User: The target is an AraC effector-binding domain-containing protein from Pseudoalteromonas.

Target sequence: MEVKTFAPRQVVGISTRTNNHYEQTEGEGHIIQLWQTFNQRYTPLLNQGATLYGIYSHYESDHHGDFKATVATDAAELIAHADKDQALQPQQLNAGRYLSFAAQGEMPQTVIRLWELVWRYFEQTDCPYQRAYLQDIEIYHHSDEVEIAISIL

Starting minibinder sequence: SSSSDDQEDRRLLWSAIFLASALARAYQYFRGNPTPEERARLERILRKAQELLAEYKRRVEARR

Predicted complex (target, then binder):
């Protein structure tokens, strides 16, 4: 766990609007469908070393409200493809302060455990950091490595 | 390589990872309080992710 200051970064991806209650109670949910679409249409166009991002932004309020979910990459080959596919929209990873949580290991347990750590950390009494609900970023540098960066005040 | 086998392997792996990420976010939102229906749904998604990863591992091992 580490406080990081990120510089801005341009990415391209696809988005949907959803909320956590819907994601738990509906079939596969909007976030799963978004990733499935990205994986079917765009992942085959990427080189093996491309970084994938899950971006959670435009929060209506806190984690109880609506937010925008985005699946994106900064891979040059997909940026170059974007002029041929209007569903691909430019997006920015915002500069700012983040509390970064990282793990490496077998999936799916590694990402499940990492999210559990994130939620538990911010639910603790007298947590030293407050979530900003500006932009939260799930970063996959490799298929066995995940970083979750939570925007903080 | 960009062979059809490599593409299928990547699809299986990323499908499992994406299911797990979505599951983890949904489950932690309700932290310990899902209804029996919500719990059953979360368990089905987890099993699907585990099955995709098992298939991915079988395919990779078969080509070693």
């Amino acid at each position: 766990m580490e406080v990081k200051t990120f510089a801005p970064r341009q990415v391209v991806g696809i988005s949907t609007r959803t909320n956590n209650h819907y994601e738990q109670t509906e079939g596969e949910g909007h976030i799963i469908q978004l990733w499935q679409t990205f994986n079917q249409r765009y992942t085959p166009l990427l080189n093996q070393g491309a970084t994938l991002y899950g971006i959670y932004s435009h929060y209506e309020s806190d984690h109880h409200g609506d937010f925008k979910a985005t699946v994106a990459t900064d891979a040059a080959e997909l940026i170059a493809h974007a002029d041929k596919d209007q569903a691909l929209q430019p997006q920015q990873l915002n500069a700012g302060r983040y509390l970064s949580f990282a793990a490496q290991g077998e999936m799916p347990q590694t990402v499940i455990r990492l999210w559990e750590l994130v939620w538990r950390y911010f639910e603790q009494t007298d947590c030293p950091y407050q979530r900003a609900y500006l932009q939260d970023i799930e970063i996959y540098h490799h298929s066995d490595e995940v970083e979750i960066a939570i925007s903080i005040l | 390589s960009s062979s059809s086998d490599d593409q299928e392997d990547r699809r299986l792996l990323w499908s499992a990872i994406f299911l797990a990420s979505a599951l983890a976010r949904a489950y932690q939102y309700f932290r310990g309080n899902p209804t029996p229906e919500e719990r059953a749904r979360l368990e089905r998604i987890l099993r699907k992710a585990q099955e995709l990863l098992a298939e991915y591992k079988r395919r990779v091992e078969a080509r070693r």

Advisor: All structures and binding outcomes here are computed predictions, not measurements.

User: Does the binder mutant with R11->Q, I17->M and A22->H do anything to binding at all?

Advisor: Yes, it strengthens predicted binding and becomes the working design. All three mutations lie in the first helix. Where R11 only grazes target N39, Q11 hydrogen-bonds with it and rests against target T43. M17 keeps the contacts of I17 with target M107 and Y140 but loses S143, and H22, like the alanine, meets target I32. The new hydrogen bonds may help, but the credit belongs to the three mutations together.

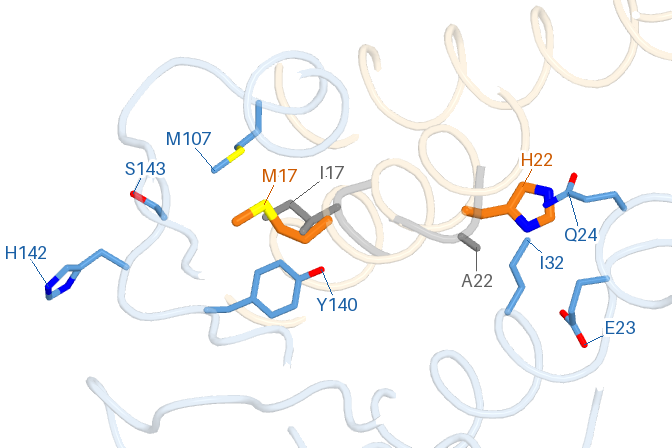
I17->M and A22->H near target I32, M107 and Y140, with old side chains gray, new ones orange and target residues blue. Dashes in these pictures mark polar contacts in a single prediction; the text follows the consensus of the predictions, so the two can differ.

User: Is Y29->S with L46->I predicted to improve on the working design?

Advisor: No, it is a large step backward in the predictions. Binder Y29, late in the first helix, lies against target N20, H21 and Q24, while L46, in the second, only brushes target P108 and Q109. The mutant cannot be placed reliably on the target. Losing the broad tyrosine ring is a plausible cause, though the two mutations are not separated.

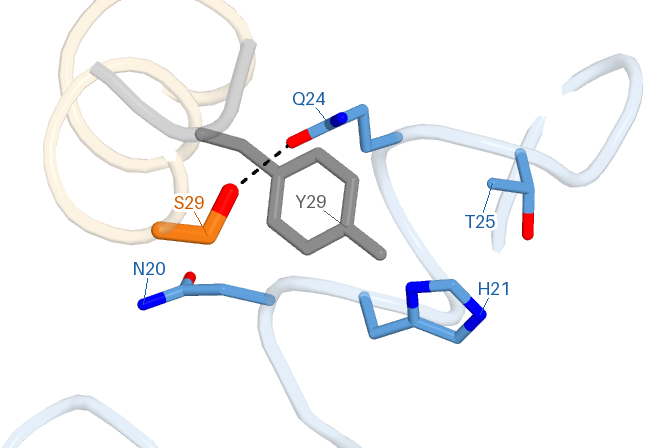
Y29->S beside target N20, H21 and Q24.

User: Would you expect F18->A to loosen the binder's hold?

Advisor: Yes, the predicted hold loosens. Binder F18, midway along the first helix, nestles against target W35 and L52. The alanine mutant has no dependable bound structure, but a methyl group probably cannot cover these hydrophobic residues as the ring does.

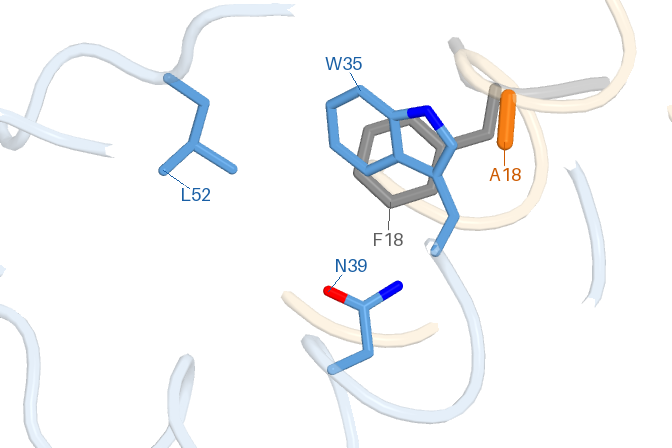
F18->A with target W35, N39 and L52.

User: Can I order Q11->W with W14->M without worrying about losing binding?

Advisor: No, binding is expected to drop sharply. In the working design, Q11 hydrogen-bonds to target N39, and W14 sits against target T43, L46 and L52. Tryptophan replaces a slim amide with a bulky ring, while methionine replaces a ring with a flexible chain. The mutant's placement is uncertain, and either could be responsible.

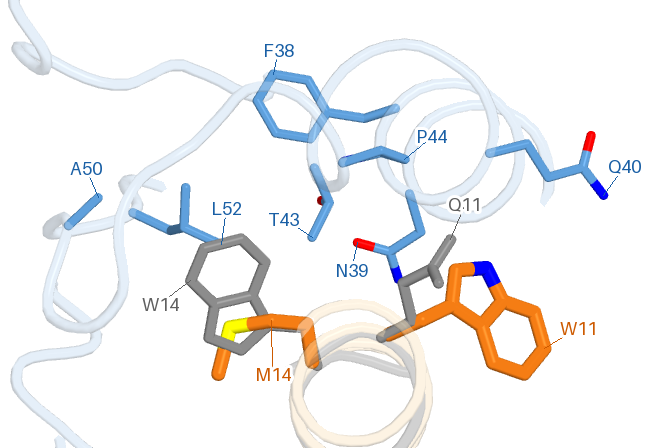
Q11->W and W14->M near target N39, T43 and L52.

User: Is binding impaired by K57->R?

Advisor: No, predicted binding is preserved. Binder K57, in the second helix, forms a salt bridge with target E106, whereas arginine hydrogen-bonds to the backbone of target M107. One polar contact seems to compensate for the other, and the working design keeps lysine.

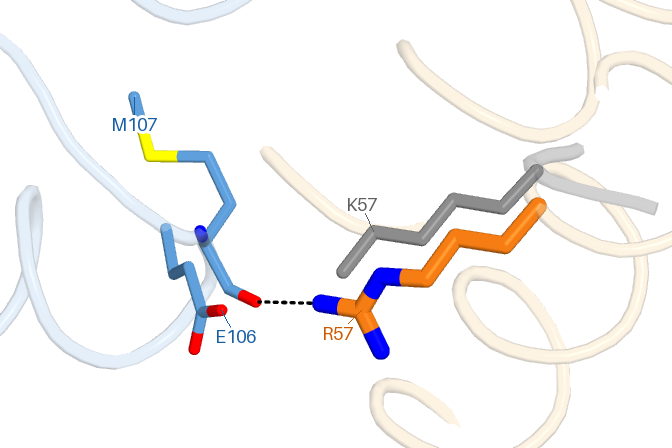
K57->R beside target E106 and M107.

User: Does combining Q7->I, F18->R and A26->L do anything to binding?

Advisor: Yes, it greatly weakens modelled binding. Along the working design's first helix, Q7 hydrogen-bonds to the backbone of target P44, F18 covers target W35 and L52, and A26 just reaches target Q24. No reliable complex emerges for the mutant. Isoleucine's side chain cannot hydrogen-bond, and arginine brings charge to a hydrophobic patch, so there is more than one possible cause.

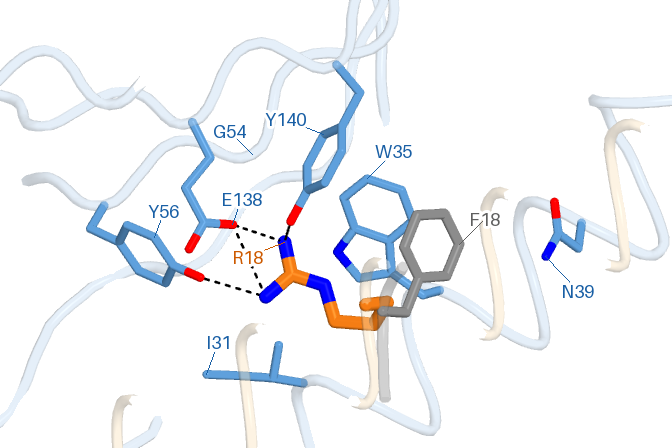
F18->R among target W35, N39, Y56 and Y140.

User: Is the mutant with H22->F, R25->Q and A26->L an improvement on the working design?

Advisor: No, it is predicted to be far worse. Binder H22 contacts target I32, and binder R25 lies along target I31 while hydrogen-bonding to Y56. The shorter glutamine may be unable to do both jobs, but with three mutations and no trustworthy bound arrangement, that remains a guess.

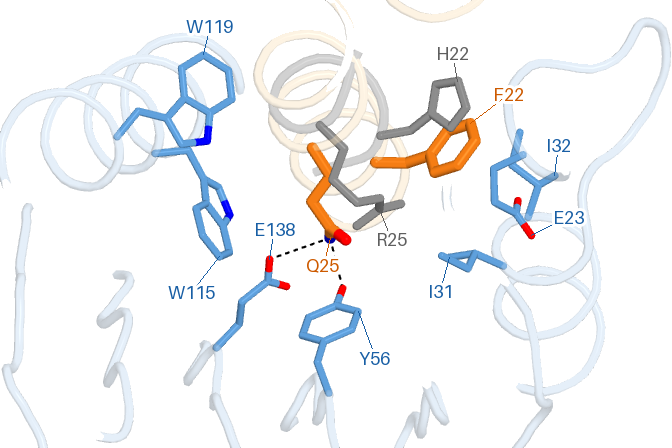
H22->F and R25->Q near target I31, I32 and Y56.

User: Would you expect R25->V with Q28->W to loosen the hold?

Advisor: Yes, the computed hold is much looser. Binder Q28, a helical turn beyond R25, leans on target W119 and hydrogen-bonds to E123. The new contacts are unresolved. Valine cannot supply arginine's hydrogen bond to target Y56, and tryptophan may be too large for the glutamine's place.

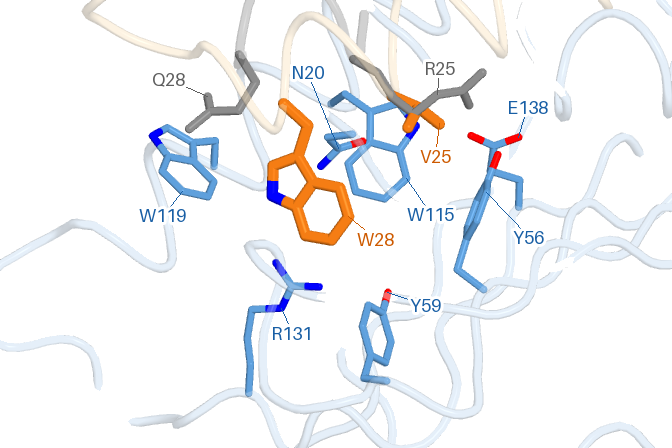
R25->V and Q28->W near target Y56, W115 and W119.

User: Can I order A26->L with Q28->R and count on keeping binding?

Advisor: No, predicted binding falls steeply, and the mutant has no well-defined position on the target. Arginine might seem a good partner for target E123, but it may fit less well than glutamine beside target W119. This mutant cannot distinguish that effect from the added bulk at binder position 26.

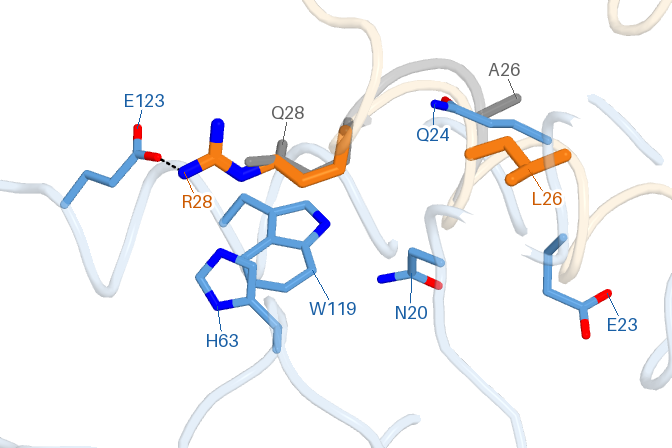
A26->L and Q28->R near target Q24, W119 and E123.

User: Is binding impaired by W14->E with L53->I?

Advisor: Yes, it is predicted to be severely impaired. Binder W14 faces target T43, L46 and L52, a largely nonpolar patch where burying a glutamate would probably be costly. Binder L53, in the second helix, meets target M107 and P108, and isoleucine's different branching could disturb that fit. Without a credible model of the mutant complex, both explanations stay open.

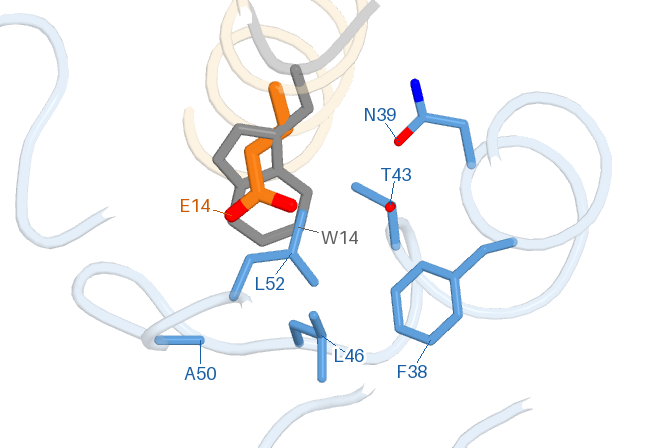
W14->E laid onto the working design's pose, near target T43, L46 and L52.

User: Does L13->I do anything to binding at all?

Advisor: Yes, it weakens predicted binding. Both side chains touch target S143 from the first helix. The mutant even gains contacts elsewhere, from binder H22 to target E23 and from binder A26 and R41 to target Q24, so the contacts do not explain the decline.

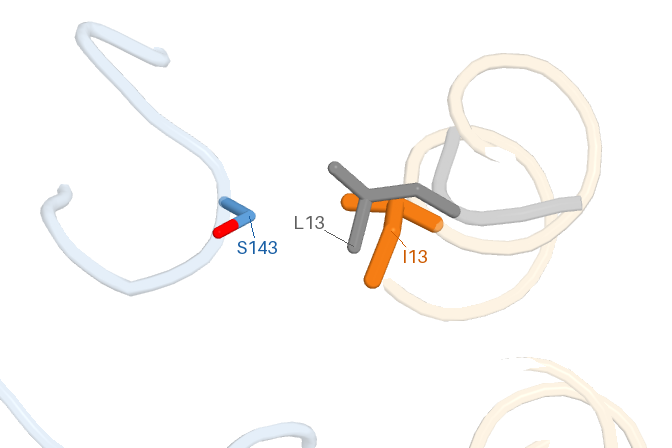
L13->I beside target S143.

User: Would Q11->E, F18->E and R25->A together improve on the working design?

Advisor: No, the prediction is a major setback, with no convincing bound structure. The mutations remove the amide beside target N39, the ring against target W35 and L52, and the arginine that reaches target Y56. They also make the binder more negative, which may sit poorly near target E138. Their separate costs are unknown.

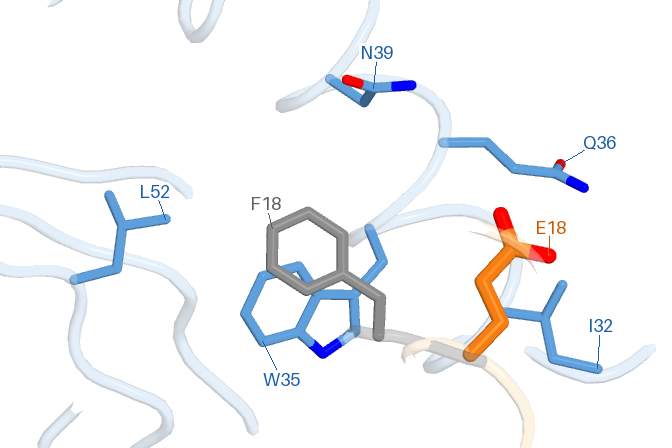
F18->E among target I32, W35, N39 and L52.

User: Would you expect A20->G with A26->L to loosen the hold?

Advisor: No, the predicted hold tightens, and this becomes the working design. In the first helix, A20 rests on target P108, whereas G20 only skims P108, V111 and I112. L26 lightly touches target E23 as well as Q24. Binder Q11 and F18 now press against target N39, while Q11 leaves T43. Removing a methyl group may let the helix settle differently, though neither mutation is isolated. Evidently L26, present in three earlier losing mutants, can be accommodated.

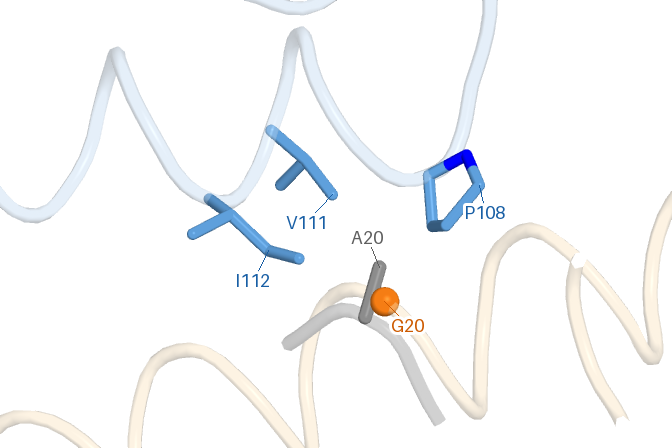
A20->G facing target P108, V111 and I112.

User: Can I order Q11->A with H22->N without risking binding?

Advisor: No, binding is expected to drop. A11 loses the glutamine's hydrogen bonds to target N39 and its contact with P44, making only glancing contact with N39 and T43. N22 still meets target I32. That points toward binder position 11, although both mutations come together and other contacts shift too.

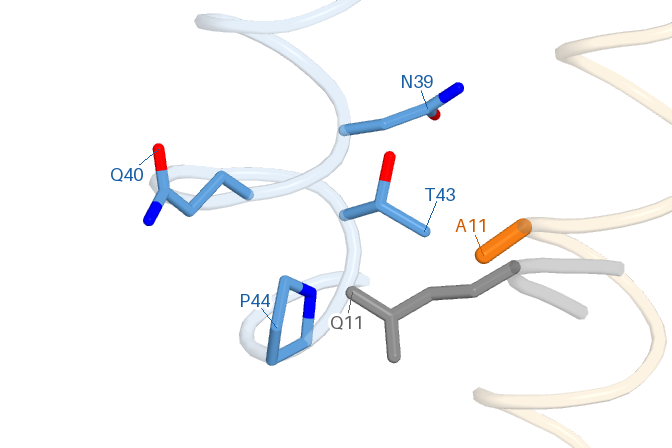
Q11->A near target N39, T43 and P44.

User: Is binding impaired by W14->V?

Advisor: Not at all; predicted binding is greatly enhanced, and the mutation joins the working design. Tryptophan contacts target T43, L52 and Y140, while valine tucks against W35, N39 and L52. Binder R10 and Q11 gain contact with target T43, and binder A16 with target M107. A compact hydrophobic side chain probably lets the first helix seat better. Methionine and glutamate are also smaller than tryptophan, but they differ from valine in shape or charge and appear only alongside other mutations.

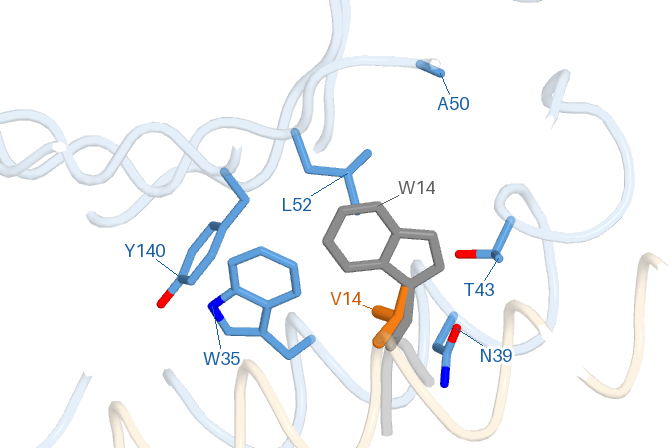
W14->V among target W35, N39, T43, L52 and Y140.

User: Does K57->R do anything to binding in this working design?

Advisor: Not really, it is predicted to be neutral. Here arginine keeps the salt bridge with target E106, suggesting that either positive side chain serves. Lysine stays.

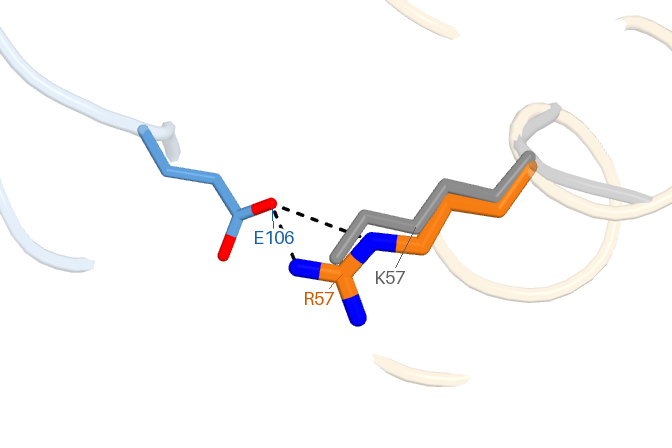
K57->R beside target E106.

User: Which design is best overall, and what does this target want from a binder?

Advisor: The best carries R11->Q, W14->V, I17->M, A20->G, A22->H and A26->L. It is predicted to bind far better than the starting design, with a confidently modelled interface.

Its sequence: SSSSDDQEDRQLLVSAMFLGSHLARLYQYFRGNPTPEERARLERILRKAQELLAEYKRRVEARR

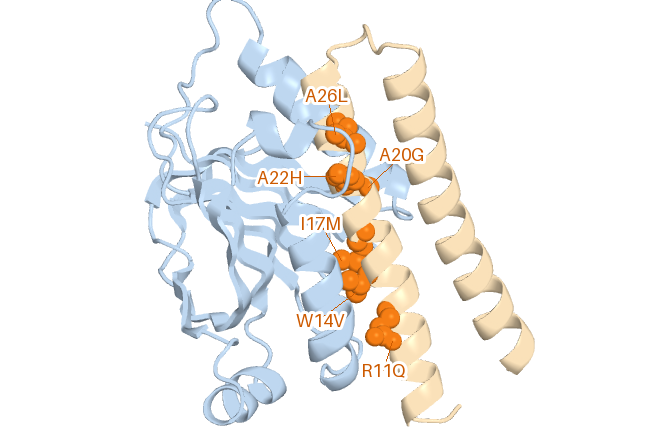
The whole final complex, with the target pale blue, the binder pale orange and side chains that differ from the start as orange spheres.

The predictions favor an interface carried mainly by the binder's first helix. The clearest preferences are for compact, hydrophobic V14 against target W35 and L52, aromatic F18 against target W35 and I32, and leucine over isoleucine at binder position 13. Binder M17, G20, H22 and L26 are supported only as parts of combinations.

Around this core, the favored design pairs binder Q11 with target N39, R25 with target Y56 and Y29 with target N20 through hydrogen bonds, and rests Q28 on target W119. In the second helix, position 57 accepts lysine or arginine near target E106.

The predictions argue against shrinking binder F18 to alanine. More tentatively, since the evidence comes from combined mutations, they discourage charge at binder positions 14 and 18, and replacing Q11, R25, Q28 or Y29.